The target was a DUF4158 domain-containing protein from Streptosporangiales, possibly a single domain of the full protein. Its binding site combined the N-terminal helix and the loop after it with helices from the middle and end of the chain, giving a surface of hydrophobic patches among polar and charged side chains.

Here is the target: MDELVEHWTVLDDELELVAGKRGGTRLGFALPLKHYTRHGRFPRGRAEFPDEVVAFVARQMKVPAAEFDSYQWTGSTIEYHRTRIREHLGFRGCSAQDAEKLTA

And here is the starting design, a helical minibinder of 94 residues: QELLEKAKNLVEKDRRKLEKLIGLPGGRELVRYAAKVAINRAQALESVALEEAKSKEEKREVKREMKEIFKEIDRLKKEALKKAKKAEKARANQ

Predicted complex (target, then binder):
């Protein structure tokens, strides 16, 4: 539970990034975003996410966890998501990034 | 219950983290961000506790206890911001 809360809590600014997304696409954006934030690399596929992590994030996204199984790990959607994730993390303010490092 | 005890433990961790931020350059912004993270984490724990609650009375108890947790986080935020403002002014006078 402590690891889930520390690393997999969806923050308010992250919720804004997914505001227009639904179903598997919400999870397919949010889970790689959190993974990249923590590990500095994108996940290689669904298998890198324990079911408890997917369930925890899905609850916060208000999406059934099973919808994540429909996310495609190749193609234009994932490429677009990765571009948006890199842009978000590149535009983070210095103070927000510093606090995240110190509070993580 | 166990999840509410975890929420209280997280608040103590949040208190310690906020104290470390007070003296840093840009400490006020750092405190505001850390407090937002603390609120989001408490909200996630509340959601789990409400889902596990088996009755309307248990859900009401979860809401009541978490209300006190959110109040304490807000109190810690306000206290830390006041101290961070003082530290910022002290550095400007050096």
């Amino acid at each position: 539970m402590d690891e889930l809360v520390e690393h997999w809590t969806v923050l308010d600014d992250e919720l804004e990034l997914v505001a227009g997304k639904r179903g598997g696409t919400r999870l397919g954006f949010a889970l790689p975003l959190k993974h990249y934030t923590r590990h500095g690399r994108f996940p290689r596929g669904r298998a890198e996410f324990p079911d408890e992590v997917v369930a925890f994030v899905a609850r916060q996204m208000k999406v059934p966890a099973a919808e994540f199984d429909s996310y495609q790990w190749t193609g234009s959607t994932i490429e677009y998501h990765r571009t948006r994730i890199r842009e978000h993390l590149g535009f983070r303010g210095c103070s927000a990034q510093d606090a995240e490092k110190l509070t993580a | 219950q166990e999840l509410l005890e975890k929420a209280k433990n997280l608040v103590e961790k949040d208190r310690r983290k906020l104290e470390k931020l007070i003296g840093l350059p840009g400490g006020r912004e750092l405190v505001r961000y850390a407090a937002k993270v603390a609120i989001n984490r408490a909200q996630a724990l509340e959601s789990v506790a409400l889902e596990e609650a088996k009755s309307k009375e248990e859900k009401r108890e979860v809401k009541r206890e978490m209300k006190e947790i959110f109040k304490e986080i807000d109190r810690l935020k306000k206290e830390a911001l006041k101290k961070a403002k003082k530290a910022e002014k002290a550095r400007a006078n050096q």

All the structures, and whether each mutation helped or hurt binding, came from computation and were never checked by experiment.

At the start, the binder's second helix made most of the contacts: its N40 hydrogen-bonded to target D12, its R41 and L45 lay against target V5, and its E51 paired with target R59. The first helix reached the two ends of the target chain. Each mutant was compared with the best design up to that point, which I'll call the template.

## Mutant 1: K6V

With K6V, in the first helix, predicted affinity rose. The lysine had rested against target M1, and the valine touched both M1 and D2. Elsewhere, binder K13 and K17 gained salt bridges to target E6, and binder Y33 a hydrogen bond to target D13. A nonpolar side chain may have suited the methionine better, though the gain could also have been indirect. This became the template.

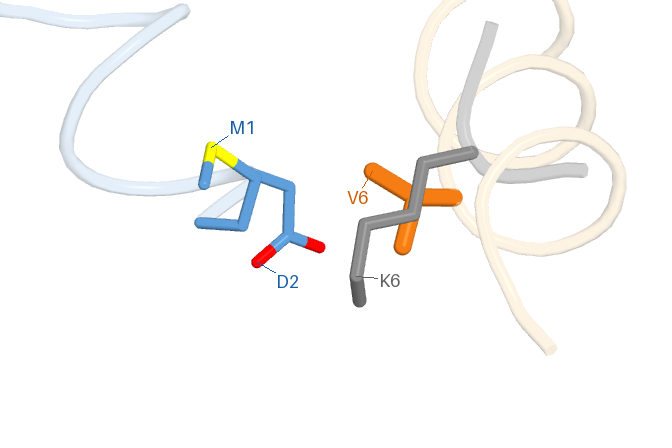
K6V beside target M1 and D2, with the old side chain in gray, the new one in orange and target residues in blue. Dashes in these pictures mark polar contacts in a single prediction; only those that persist from model to model count as bonds in the text.

## Mutant 2: L21Y

Further along that helix, L21Y underperformed in silico. The leucine had contacted target L102, whereas the tyrosine lay on A99 and T103, and binder K17 lost its contacts with target E6 and T103. Perhaps the hydroxyl-tipped ring was too long or too polar for this spot. The template kept its leucine.

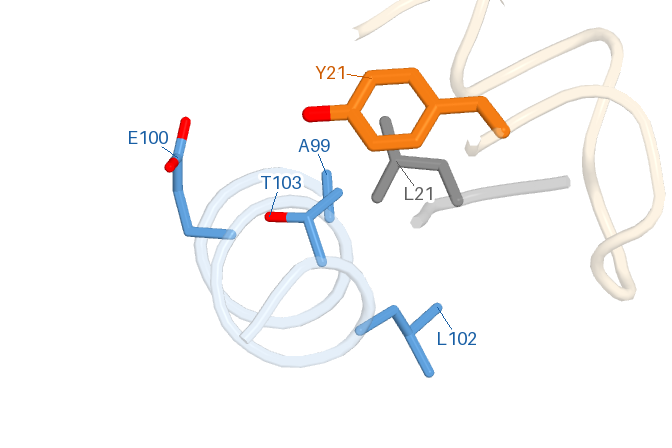
L21Y with target A99, E100, L102 and T103.

## Mutant 3: S47L

Now to the second helix, where S47L was expected to be a stronger binder. Serine had only grazed target R59, while leucine settled against both R59 and Q60. Remember that arginine and glutamine carry their polar tips on hydrocarbon stems, which the leucine probably covered. The mutation was carried forward.

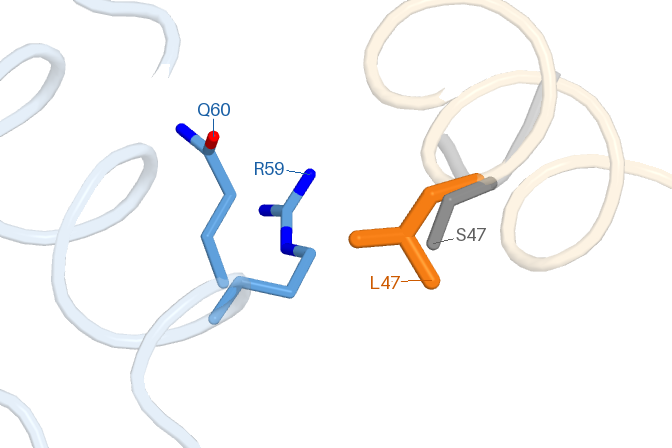
S47L next to target R59 and Q60.

## Mutant 4: L3A

L3A, near the binder's N-terminus, outperformed the template in silico. By this stage the leucine had no consistent partner, and the alanine merely brushed target M1. Binder A44 picked up target Q60, but other contacts went, including the salt bridge from binder K13 to target E6. The contacts offered no clear explanation. Alanine joined the template.

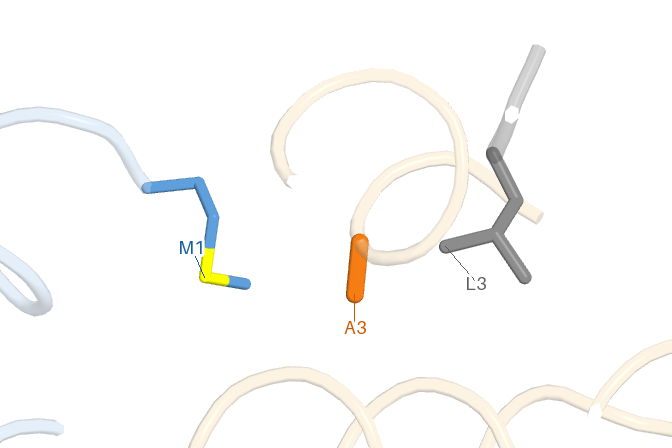
L3A near target M1, with the old binder superimposed on the new pose.

## Mutant 5: Y33F

Y33F left predicted affinity essentially unchanged. Either ring, projecting from the second helix, sat against target A96, so the hydroxyl appeared to be dispensable. Tyrosine stayed.

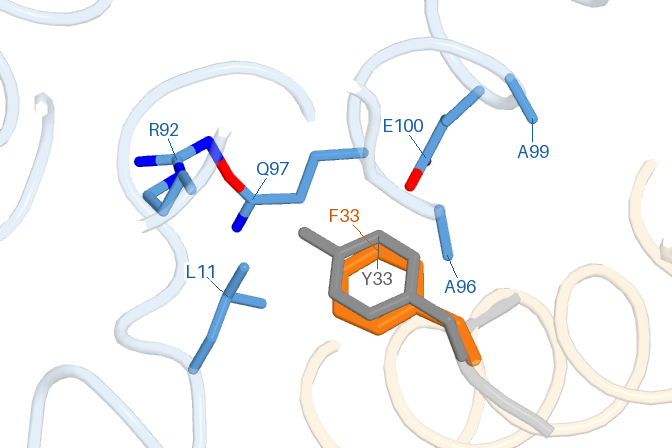
Y33F among target L11, R92, A96, Q97, A99 and E100.

## Mutant 6: L10D

Predicted affinity fell with L10D. This first-helix leucine had made only light contact with target V5, but the aspartate put a negative charge near target D2. Binder R41 also traded its hydrogen bond to the backbone of target E6 for a salt bridge with that residue. Repulsion between the aspartates was the likely cost, and the mutation was dropped.

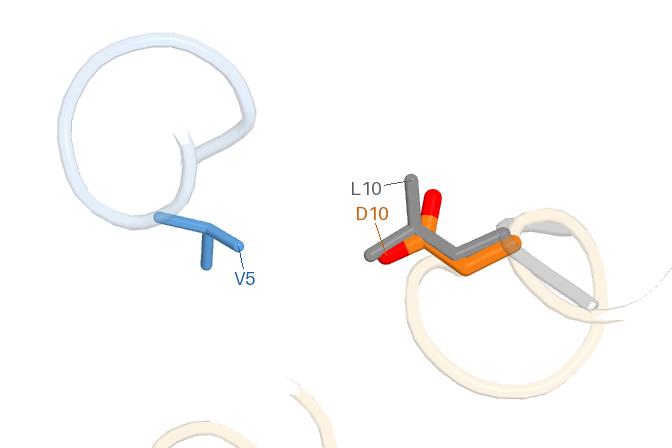
L10D beside target V5.

## Mutant 7: R41F

R41F, in the second helix, was expected to be a far weaker binder. The arginine had lain along target V5 and T9 and hydrogen-bonded to the backbone of target E6. With phenylalanine, the binder could not be placed reliably on the target. A rigid ring with no hydrogen-bond donor presumably could not replace that mix of packing and polar contact, and arginine remained.

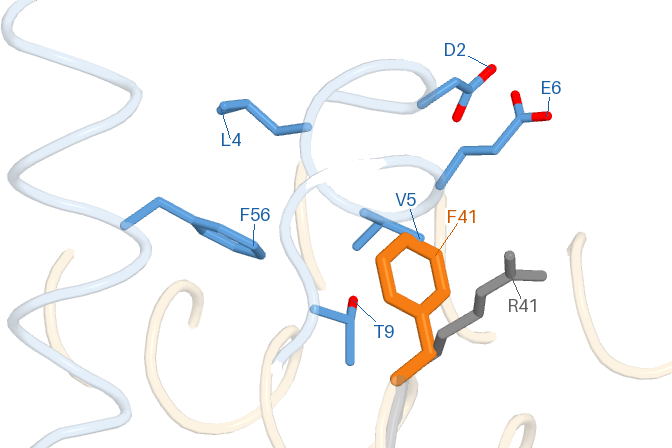
R41F overlaid on the earlier design's pose, with target D2, L4, V5, E6, T9 and F56.

## Mutant 8: K17E

Reversing a first-helix charge with K17E made no real difference in silico. The lysine had leaned on target T103, and the glutamate found no lasting contact. That touch at the edge of the site seemed to be worth little. The template was unchanged.

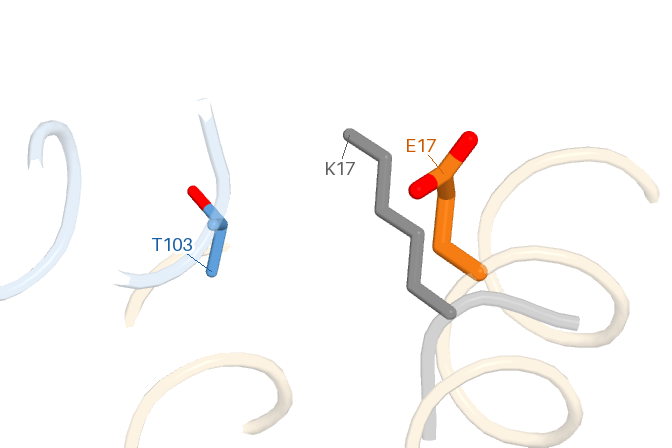
K17E near target T103.

## Mutant 9: L45Y

When L45Y went into the second helix, predicted affinity fell sharply. Leucine had nestled against target M1 and V5, and the tyrosine mutant had no dependable binding arrangement. We can only infer the cause, but a large ring with a polar tip may not have fitted this hydrophobic patch. Leucine was retained.

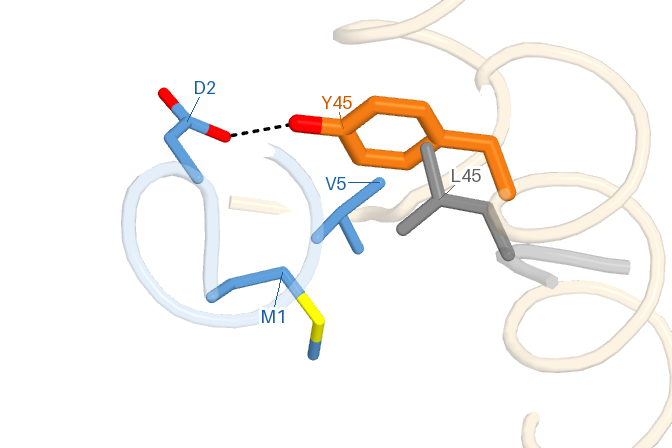
L45Y with target M1, D2 and V5.

## Mutant 10: L21F

L21F performed on a par with the template in silico. Leucine now touched target T103, and phenylalanine reached L102 as well, to no evident benefit. Set that beside L21Y: a ring alone was tolerated, which suggested that the hydroxyl had been the problem, although the two were tested on different templates. Leucine stayed in place.

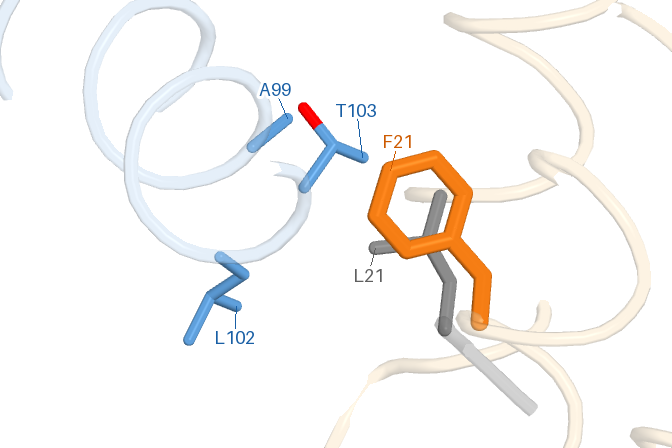
L21F alongside target A99, L102 and T103.

## Mutant 11: Y33W

Y33W was expected to bind about as well as the template. Tryptophan kept the tyrosine's contact with target A96 and spread onto A99 and E100. All three aromatics had now fared alike here, so covering more of this target helix apparently added little. The mutation was not kept.

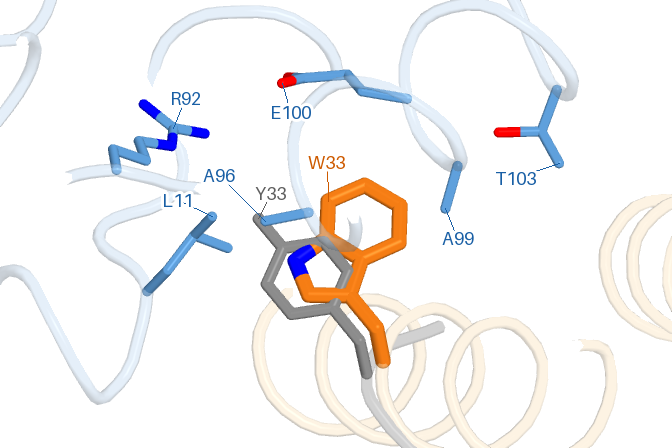
Y33W among target L11, R92, A96, A99, E100 and T103.

## Mutant 12: L47Y

L47Y underperformed in silico by a wide margin. Leucine had spanned target R59 and Q60, but tyrosine held only R59. New contacts from binder L30 to target S95 and binder V48 to target M1 did not compensate. With serine apparently too small and tyrosine perhaps too bulky, a medium aliphatic side chain looked the best fit, and leucine remained.

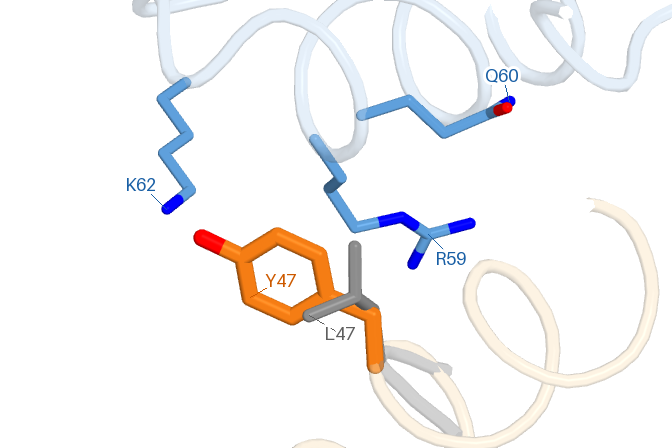
L47Y beside target R59, Q60 and K62.

## Mutant 13: N40G

N40G brought a steep fall in predicted affinity. Asparagine had rested on target L11 and hydrogen-bonded to both the backbone and side chain of target D12. Glycine lost all of this and scarcely reached target T9, although binder Y33 and K36 gained contacts with target L11 and D13, respectively. The missing side chain was the probable cause, and glycine may also have loosened the second helix. The mutant was set aside.

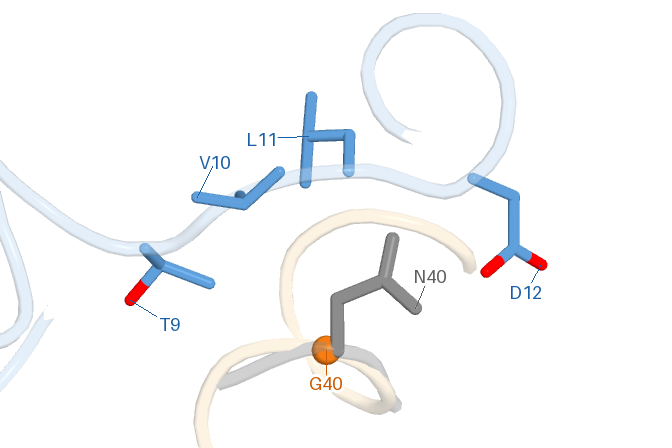
N40G facing target T9, V10, L11 and D12.

## Mutant 14: N40R

At the same position, N40R raised predicted affinity. Arginine also gave up the hydrogen bonds to target D12, but it bonded instead to the backbone of target V10 and to target Q60, while lying across D12 and L15. Its length probably let it link the loop to the target's middle helix, and its charge may have suited the nearby aspartate. This became the new template.

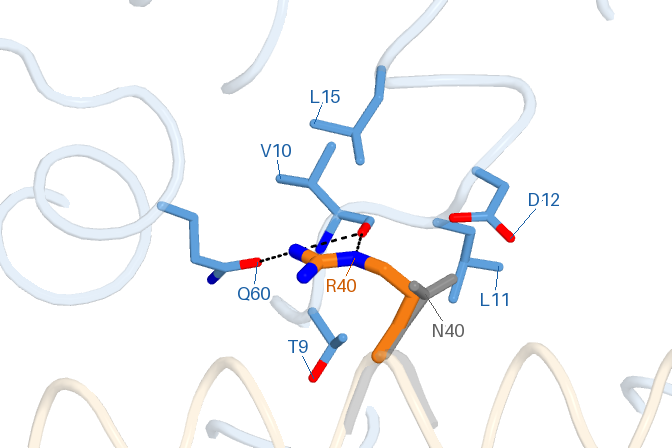
N40R with target T9, V10, L11, D12, L15 and Q60.

## Mutant 15: V6Y

Predicted affinity held steady with V6Y. Valine touched only target M1 in this template, whereas tyrosine covered M1, D2 and V5 and hydrogen-bonded to D2. Why the extra contacts brought nothing was unclear, but replacing the original lysine may have mattered more than the size of its replacement. Valine was kept.

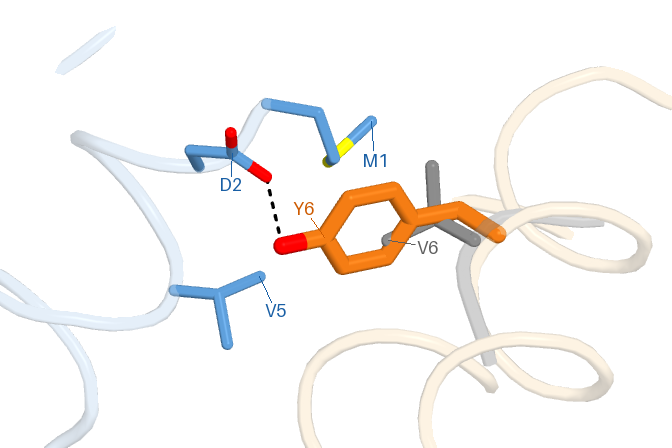
V6Y next to target M1, D2 and V5.

## Mutant 16: E51K

E51K was expected to be a weaker binder. This second-helix glutamate had lain against target R59 and formed a salt bridge with it. Lysine hardly met the arginine, and binder V48 lost hold of it too. Turning an attractive charge pair into a repulsive one was the natural explanation, and glutamate stayed.

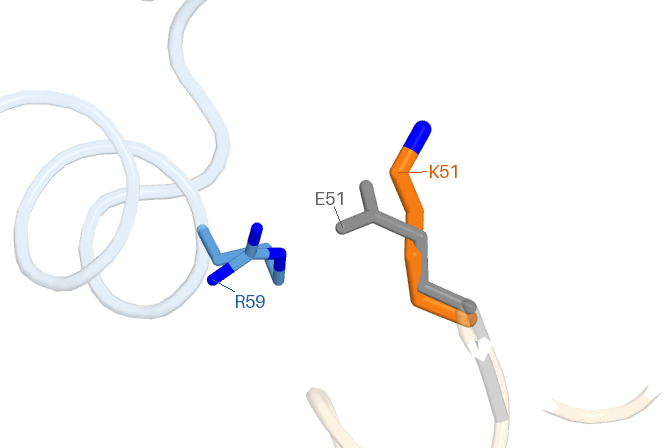
E51K opposite target R59.

## What the predictions favored

So the best design overall was mutant 14, carrying L3A+K6V+N40R+S47L. Its predicted affinity was far above that of the start, and its interface was modelled with confidence.

Here is its sequence: QEALEVAKNLVEKDRRKLEKLIGLPGGRELVRYAAKVAIRRAQALELVALEEAKSKEEKREVKREMKEIFKEIDRLKKEALKKAKKAEKARANQ

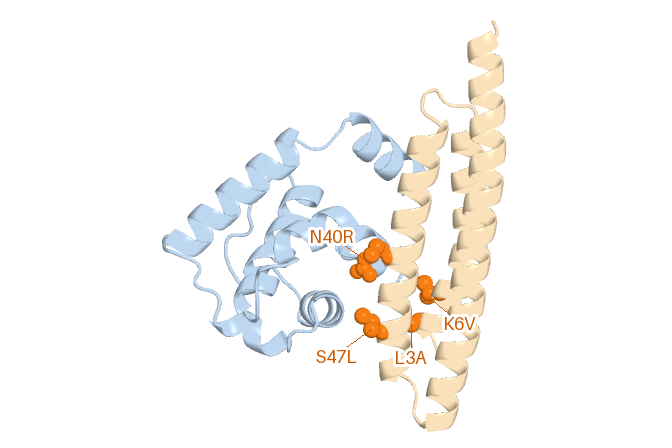
The whole final complex, with the target in pale blue, the binder in pale orange and the side chains of L3A+K6V+N40R+S47L as orange spheres.

What, then, did this target want? The predictions put most of the weight on the binder's second helix. They favored arginine at 40 to join the target's loop to its Q60, and arginine at 41 along target V5 and T9. They preferred leucine at 45 against target M1 and V5, leucine at 47 across target R59 and Q60, and glutamate at 51 to pair with target R59.

Around that core, the binder did better in silico with alanine at 3 and with valine or tyrosine at 6. It tolerated either charge at 17, leucine or phenylalanine at 21, and any of the three aromatics at 33. The predictions argued most strongly against glycine at 40 and the aromatics tried at 41, 45 and 47. They also disfavored tyrosine at 21, and any of the tested charges that faced a like charge, whether target D2 or target R59.